# Reshaping a nanobody against a Sphingobacterium acetyltransferase

The target is a GNAT family acetyltransferase from Sphingobacterium. The site is a largely hydrophobic helical surface, bordered by charged residues and the chain's C-terminal tail.

Target sequence: MTLKVLEKKHNRKGFSCGVVELDNYIKQYVSQDVKRKLAVCYILGDEDANVVAYYTLSSSRVDLNDIPDDLKGSLTYTEIPVVIIGRLAVHVDYQGNKLGQILLIDALKRIIEISALVGNHAVIVDPINESAEKFYAKFGFVELKDSKRMFLPLKTIATLFETE

Starting nanobody: QVQLQESGGGLVQPGGSLRLSCAASGFDDDTLAMSWVRQAPGEGREWVSSIFWEGVLTYYADSVKGRFTIARDNVKNTLYLLMDSLKSDDTAVYYCARAEFPEGYKSWGQGTQVTVSS

Here is the predicted structure of the unmutated complex.
Amino acid sequence: MTLKVLEKKHNRKGFSCGVVELDNYIKQYVSQDVKRKLAVCYILGDEDANVVAYYTLSSSRVDLNDIPDDLKGSLTYTEIPVVIIGRLAVHVDYQGNKLGQILLIDALKRIIEISALVGNHAVIVDPINESAEKFYAKFGFVELKDSKRMFLPLKTIATLFETE
Amino acid sequence: QVQLQESGGGLVQPGGSLRLSCAASGFDDDTLAMSWVRQAPGEGREWVSSIFWEGVLTYYADSVKGRFTIARDNVKNTLYLLMDSLKSDDTAVYYCARAEFPEGYKSWGQGTQVTVSS
Repeated sequence: MTLKVLEKKHNRKGFSCGVVELDNYIKQYVSQDVKRKLAVCYILGDEDANVVAYYTLSSSRVDLNDIPDDLKGSLTYTEIPVVIIGRLAVHVDYQGNKLGQILLIDALKRIIEISALVGNHAVIVDPINESAEKFYAKFGFVELKDSKRMFLPLKTIATLFETE
Repeated sequence: QVQLQESGGGLVQPGGSLRLSCAASGFDDDTLAMSWVRQAPGEGREWVSSIFWEGVLTYYADSVKGRFTIARDNVKNTLYLLMDSLKSDDTAVYYCARAEFPEGYKSWGQGTQVTVSS
């Protein structure tokens, strides 16, 4: 089971995750973002190339002052480069099977690989609801100050895959 | 806390196969991943492979991809590393490790020696 970059051959018409905004994005808007280099979309497809699940990655930044004091470390820049997982969704027929967790771990592994090519300190997410907040919190994401946005230092996960 | 014990190492000729096992005292919701990490004489530790507890998502270092397979048995609480087409460069002590967020690798086994020699 391997996530792939979204291509023309992938069928997006039947995608439904229970959140209209996320359904509309993969069906109607993602191609424009990809063409403009605003996002890259990764999908899990079935045998007929129907999209079962997807996430997006984009570059972003966070203000140092929004980071909890215990996570700032010795950082001195006012803006810190990050990668955002802009969207993460699983088709309703496949929910309850831990696919959301699988997507997140795949995204984190890929972000570690990106960080070898371009500076990137952390991962951010914007949880769409309280259930999503609880989901990300289980993986060590913490809320930024005065925000629902959540933050995970890349160092936390990168050590799992490092050679010394 | 979680106790890990490796077994199955030994002496094998190049091209041979081994299966390593890692018995765990238990897996819980805090376990992010189980991993194999190896250390050759005089070298630092090298990540080999990981399997994420909640699914079948597996990752391999480029040096072992296509030759090694990580697997787990949830009934026996055992992690496996199936090693095929072994090379002299695979000679190392192999450690089983358990990762949690946010701490990373928190539990390590004592290691099992794999020696690939003519």

All structures and binding outcomes here come from computer prediction, not laboratory measurement. Numbering is sequential along each chain and follows no antibody scheme. Each trial changes the parent, meaning the best binder so far, and is compared with it.

## The CDR loops on the helical face

Trial 1, E54H + P102H + G104Y, sends predicted affinity sharply down. In the parent, Glu54 forms a salt bridge with target Lys98, while binder Pro102 and Gly104 only graze the site. Replacing proline and glycine may reshape CDR3, but the variant has no reliable placement to confirm this.

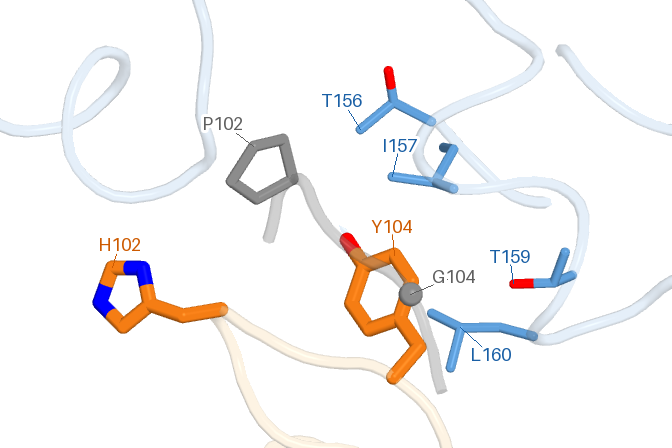
G104Y and P102H near target Thr156, Thr159 and Leu160, with old side chains gray, new ones orange and target residues blue. Each close-up shows one of several predicted models, with close polar atoms joined by dashes; a bond that most other predictions lack is treated as absent in the text.

Trial 2 looks at V56S + A99V, and the prediction is much weaker binding. Binder Val56 has no lasting contact, and Ala99 just brushes target Leu160. Such sparse contacts do not explain the loss, and the variant's position is uncertain.

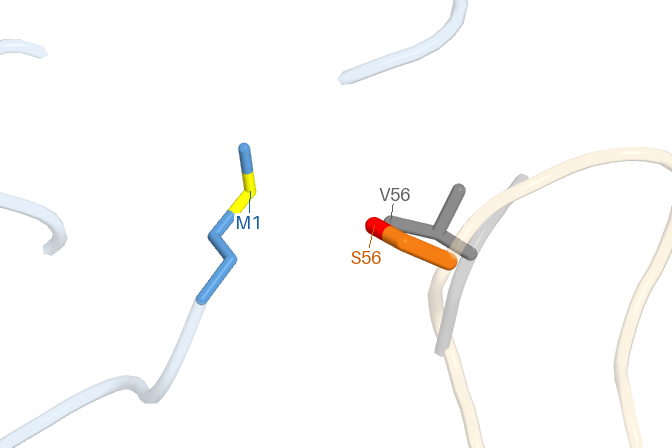
V56S near target Met1, with the variant laid onto the parent's pose.

If the binder acquires L32F + F52Y + Y105F, as in trial 3, the complex is expected to be far less stable. The parent's Leu32 and Phe52 rest on target Ile105, and its Tyr105 hydrogen-bonds to the backbone of target Leu160. No dependable complex emerges. A new hydroxyl at binder position 52 may be costly to bury, though any of these changes could contribute.

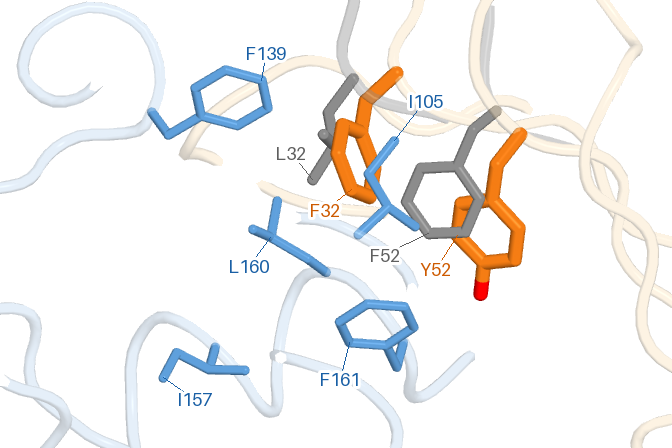
L32F and F52Y beside target Ile105, Phe139 and Phe161.

In trial 4, the affinity of L32V + A99L + F101S is estimated to be far below the parent's. Binder Phe101 normally sits against target Phe139, Thr156 and Ile157. The variant cannot be placed reliably, but a small, polar serine would plausibly leave that patch uncovered.

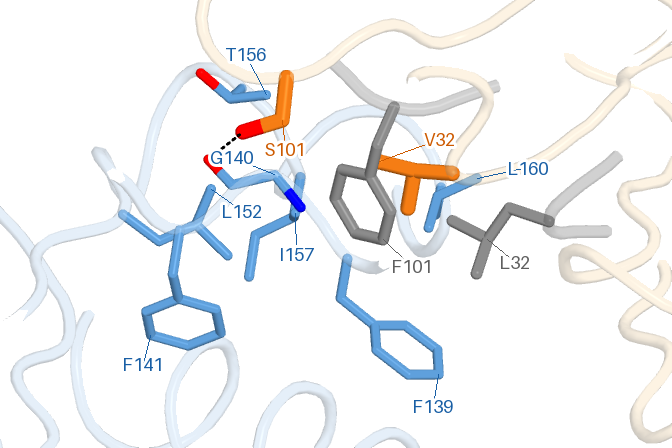
F101S and L32V with target Phe139, Thr156, Ile157 and Leu160.

Trial 5, A99V + F101P + Y105I, brings a steep fall in predicted affinity. CDR3 gives up the aromatic rings that meet target Phe139 and Leu160, along with the tyrosine hydroxyl. Proline may also distort the loop, although the new contacts are too uncertain to read.

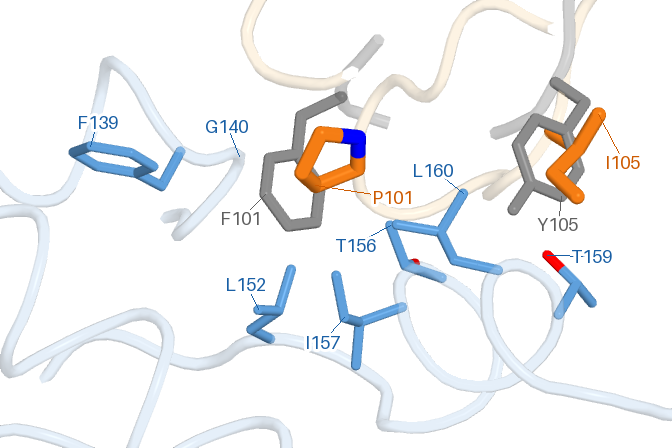
F101P and Y105I overlaid on the parent's pose, near target Phe139, Ile157 and Leu160.

Trial 6 examines F52I + Y59W + Y105F, predicted to reduce binding greatly. The parent's Phe52 and Tyr59 both lean on target Phe161. Swapping one ring for a branched chain and enlarging the other may spoil that shared fit; the variant finds no convincing pose.

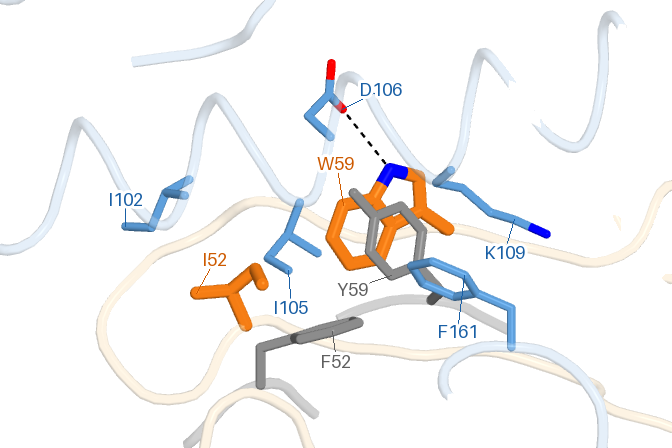
Y59W and F52I facing target Ile105, Lys109 and Phe161.

With A33G + E54D + F101P in trial 7, the modelled complex is much less stable. Binder Ala33 has no regular contact to lose, but aspartate shortens the reach toward target Lys98, and proline removes the ring lying on target Phe139. Without a trustworthy structure, these remain possible causes.

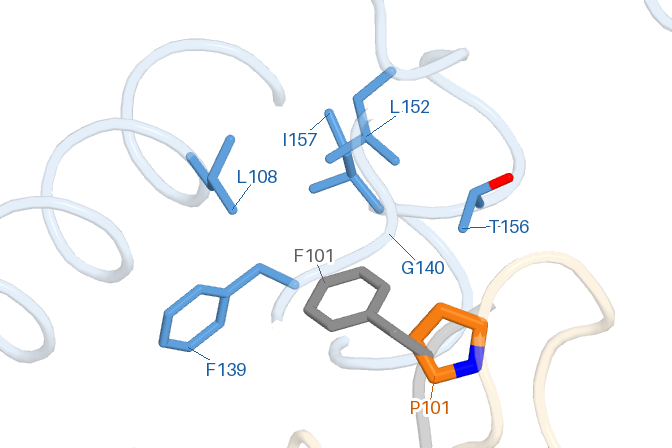
F101P near target Phe139, Thr156 and Ile157.

In trial 8, L32W + Y105F has a higher estimated affinity than the parent. Where binder Leu32 met target Ile105, the broader Trp32 also reaches target Phe139 and Leu160. Binder Phe105 loses the hydrogen bond to target Leu160 and settles against target Thr163, as does binder Val37. Binder Pro102 gains a backbone hydrogen bond to target Thr159.

Wider hydrophobic coverage may outweigh the lost hydroxyl, but neither change is tested alone. Both carry forward into the new parent.

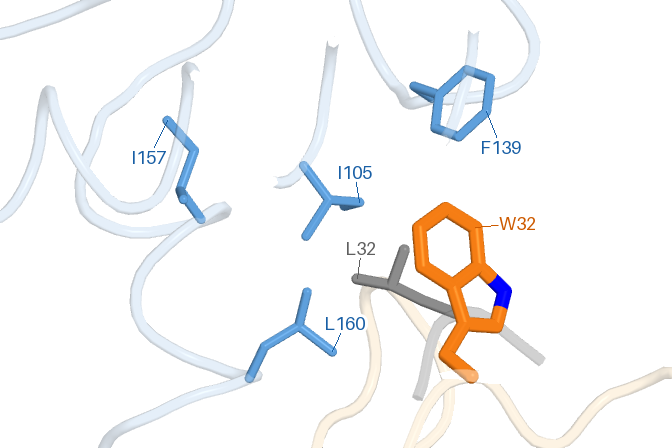
L32W among target Ile105, Phe139, Ile157 and Leu160.

## CDR2 and its neighbouring helix

Trial 9, V56L + Y59L + A99F, moves predicted affinity down. Binder Leu59 still touches target Lys109 and Phe161 but cannot make tyrosine's hydrogen bond to target Asp106. Binder position 56 trades target Ile102 and a backbone bond with target Met1 for contact with target Lys98. The new Phe99 reaches target Leu160 while binder Trp32 and Phe101 lose it, suggesting that added bulk displaces its neighbours.

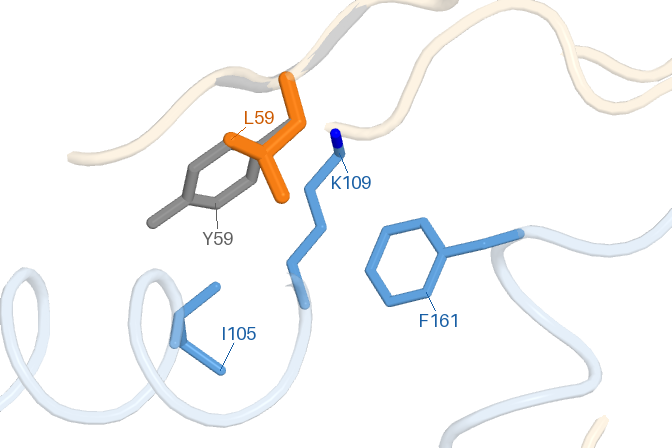
Y59L near target Ile105, Lys109 and Phe161, with the parent laid onto the new pose.

Trial 10 takes up E54K + L57G + Y59T, and the predicted effect is a large loss of binding. The parent's Leu57 covers target Ile102 and Ile105, which glycine cannot do, and threonine probably falls short of target Asp106. Lysine also puts positive charge near target Lys98. These are inferences, since the variant's pose is unresolved.

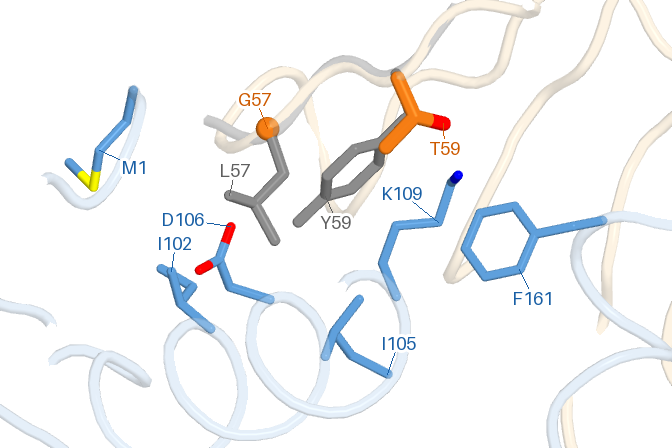
Y59T and L57G overlaid on the parent's pose, by target Ile102, Ile105, Asp106 and Lys109.

Given L57F + F105Y in trial 11, the complex is computed to be far less stable. Binder position 105, which rests on target Thr163, regains its original tyrosine, while position 57 takes a rigid ring. That ring may fit target Ile102 and Ile105 less well than leucine, but no reliable structure shows this.

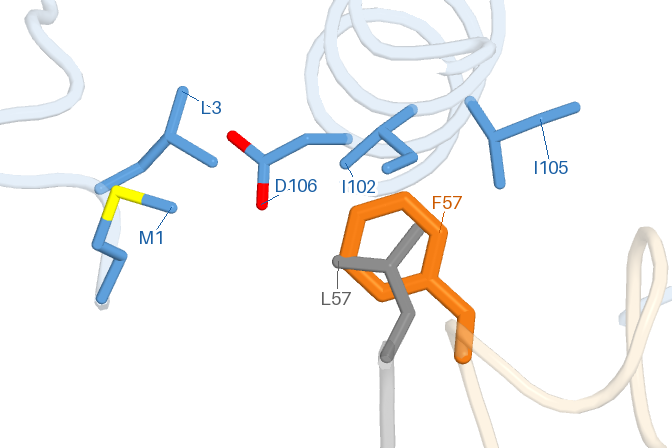
L57F beside target Met1, Ile102, Ile105 and Asp106.

## CDR3 and the target's C-terminal region

For trial 12, V56W + F101I + G104F, estimated affinity is much lower than the parent's. Binder Val56 lies on target Ile102, Phe101 on target Phe139, Thr156 and Leu160, and Gly104 skims target Thr159. Large rings at binder positions 56 and 104 could obstruct the approach, though the variant's contacts cannot be assigned.

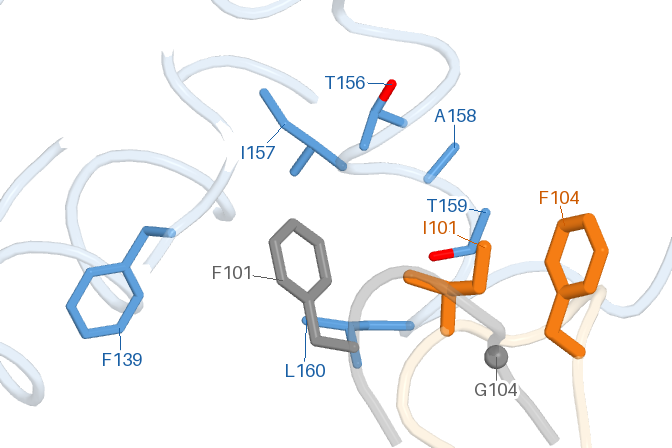
F101I and G104F overlaid on the parent's pose, near target Phe139, Thr156, Thr159 and Leu160.

Trial 13, W53F + F101I + F105Y, sends predicted affinity sharply up. Binder Phe53 keeps tryptophan's contacts with target Gln101, Ile102 and Ile105. Binder Ile101 retains target Phe139 and Leu160, exchanging target Thr156 for the more hydrophobic Ile105 and Ile157. Binder Tyr105 recovers its hydrogen bond to the backbone of target Leu160.

The framework shifts too: binder Arg45 hydrogen-bonds through its backbone to target Glu164, and binder Glu46 replaces Val37 against target Thr163. Binder Trp32 loses its contacts. The compact isoleucine and restored hydroxyl may seat the nanobody better, but credit belongs to the combination, which becomes the parent. F101I and F105Y each appeared in a losing set, so a set's outcome is no verdict on every member.

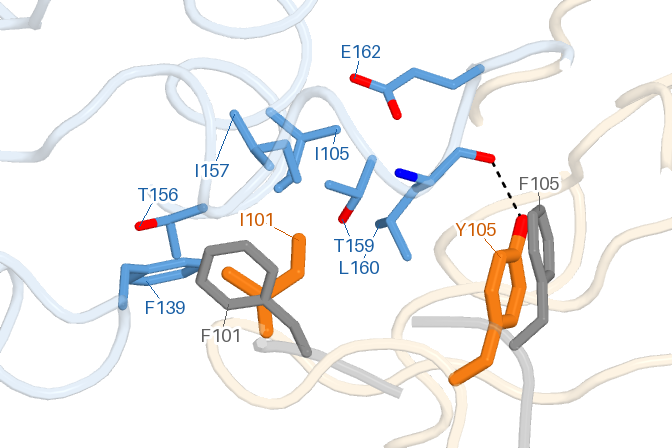
F101I and F105Y with target Ile105, Phe139, Ile157 and Leu160.

## The rim of the interface

Trial 14 considers V56S + T58I + E103R, predicted to leave binding about the same. Binder positions 58 and 103 stay clear of the target before and after. Binder Ser56 keeps target Ile102 but loses target Met1, and binder Ile101 slips off target Ile105, apparently at little cost. The parent is retained.

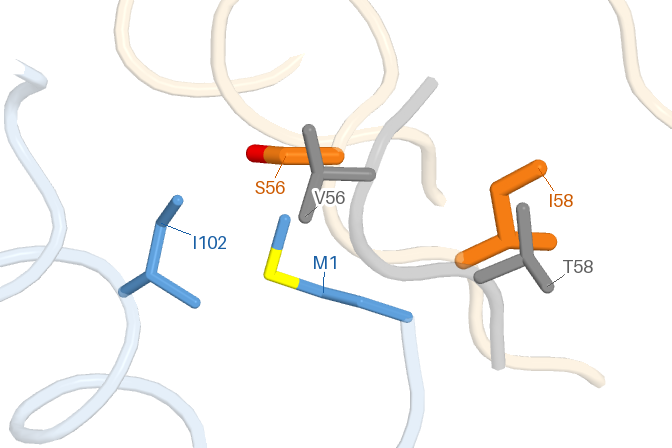
V56S and T58I near target Met1 and Ile102.

When the binder takes on W32L + E54G + V56S in trial 15, the complex is expected to be more stable. Binder positions 32 and 54 have no persistent contact in either design. Binder Ser56 no longer nestles against target Met1, but keeps the backbone hydrogen bond to it and the contact with target Ile102. Binder Leu57 gains target Asp106, while binder Ile101 loses target Ile105.

These contacts do not clearly explain the gain; smaller side chains may let the loops settle more easily. All three changes carry forward.

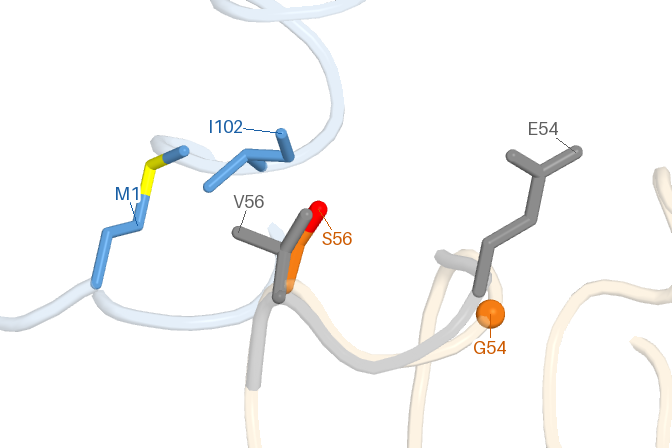
V56S and E54G near target Met1 and Ile102.

In trial 16, the A99V + E103R + K106S variant's estimated affinity is far below the parent's. Binder Val99 touches target Leu160 as alanine does, and binder positions 103 and 106 remain out of contact. Yet binder Arg45 and Glu46 let go of target Glu164 and Thr163. Extra bulk at position 99 might tilt the framework off the tail, although the altered charges could also matter. The parent stays.

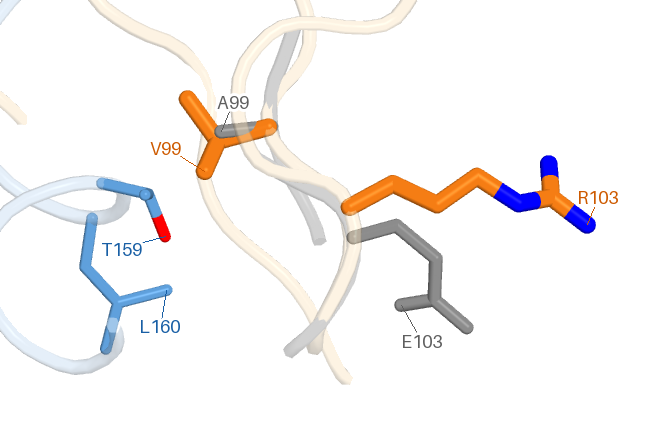
A99V and E103R beside target Thr159 and Leu160.

## The whole interface

The best design comes from trial 15 and is predicted to bind far better than the start, with a confidently modelled interface. Its net changes are W53F + E54G + V56S + F101I, since positions 32 and 105 return to their original residues.

Final nanobody: QVQLQESGGGLVQPGGSLRLSCAASGFDDDTLAMSWVRQAPGEGREWVSSIFFGGSLTYYADSVKGRFTIARDNVKNTLYLLMDSLKSDDTAVYYCARAEIPEGYKSWGQGTQVTVSS

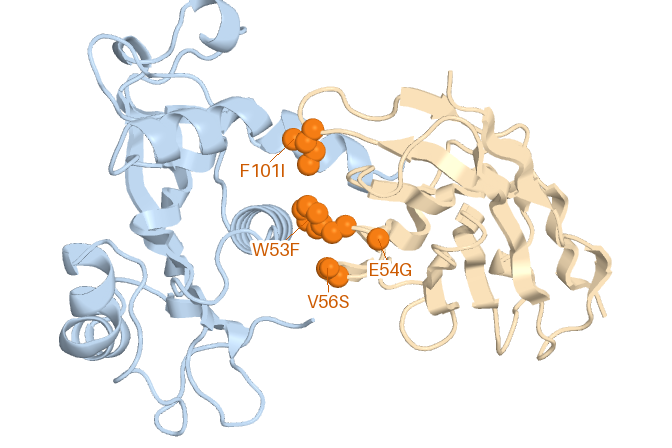
The final complex, with the target pale blue, the binder pale orange and side chains that differ from the start as orange spheres.

The predictions favor closely fitted hydrophobic side chains at the centre. In CDR2, aromatic Phe52 and Phe53 and aliphatic Leu57 surround target Ile105, while binder Tyr59 lies against target Lys109. In CDR3, branched Ile101 covers target Phe139, Ile157 and Leu160, and binder Pro102 meets target Phe139 and Gly140.

They also favor polar anchors around that centre: binder Tyr105 to the backbone of target Leu160, the backbone of binder Ser56 to target Met1, binder Asp30 to target Lys98, and framework Arg45 through Trp47 along the target's tail.

Because changes always come in groups, the cautions are tentative. The predictions disfavor every set that enlarges binder Ala99 or Gly104, puts serine or proline at position 101, or replaces Phe52, Leu57 or Tyr59. They favor keeping binder positions 99 and 104 small, with a hydrophobic side chain at 101.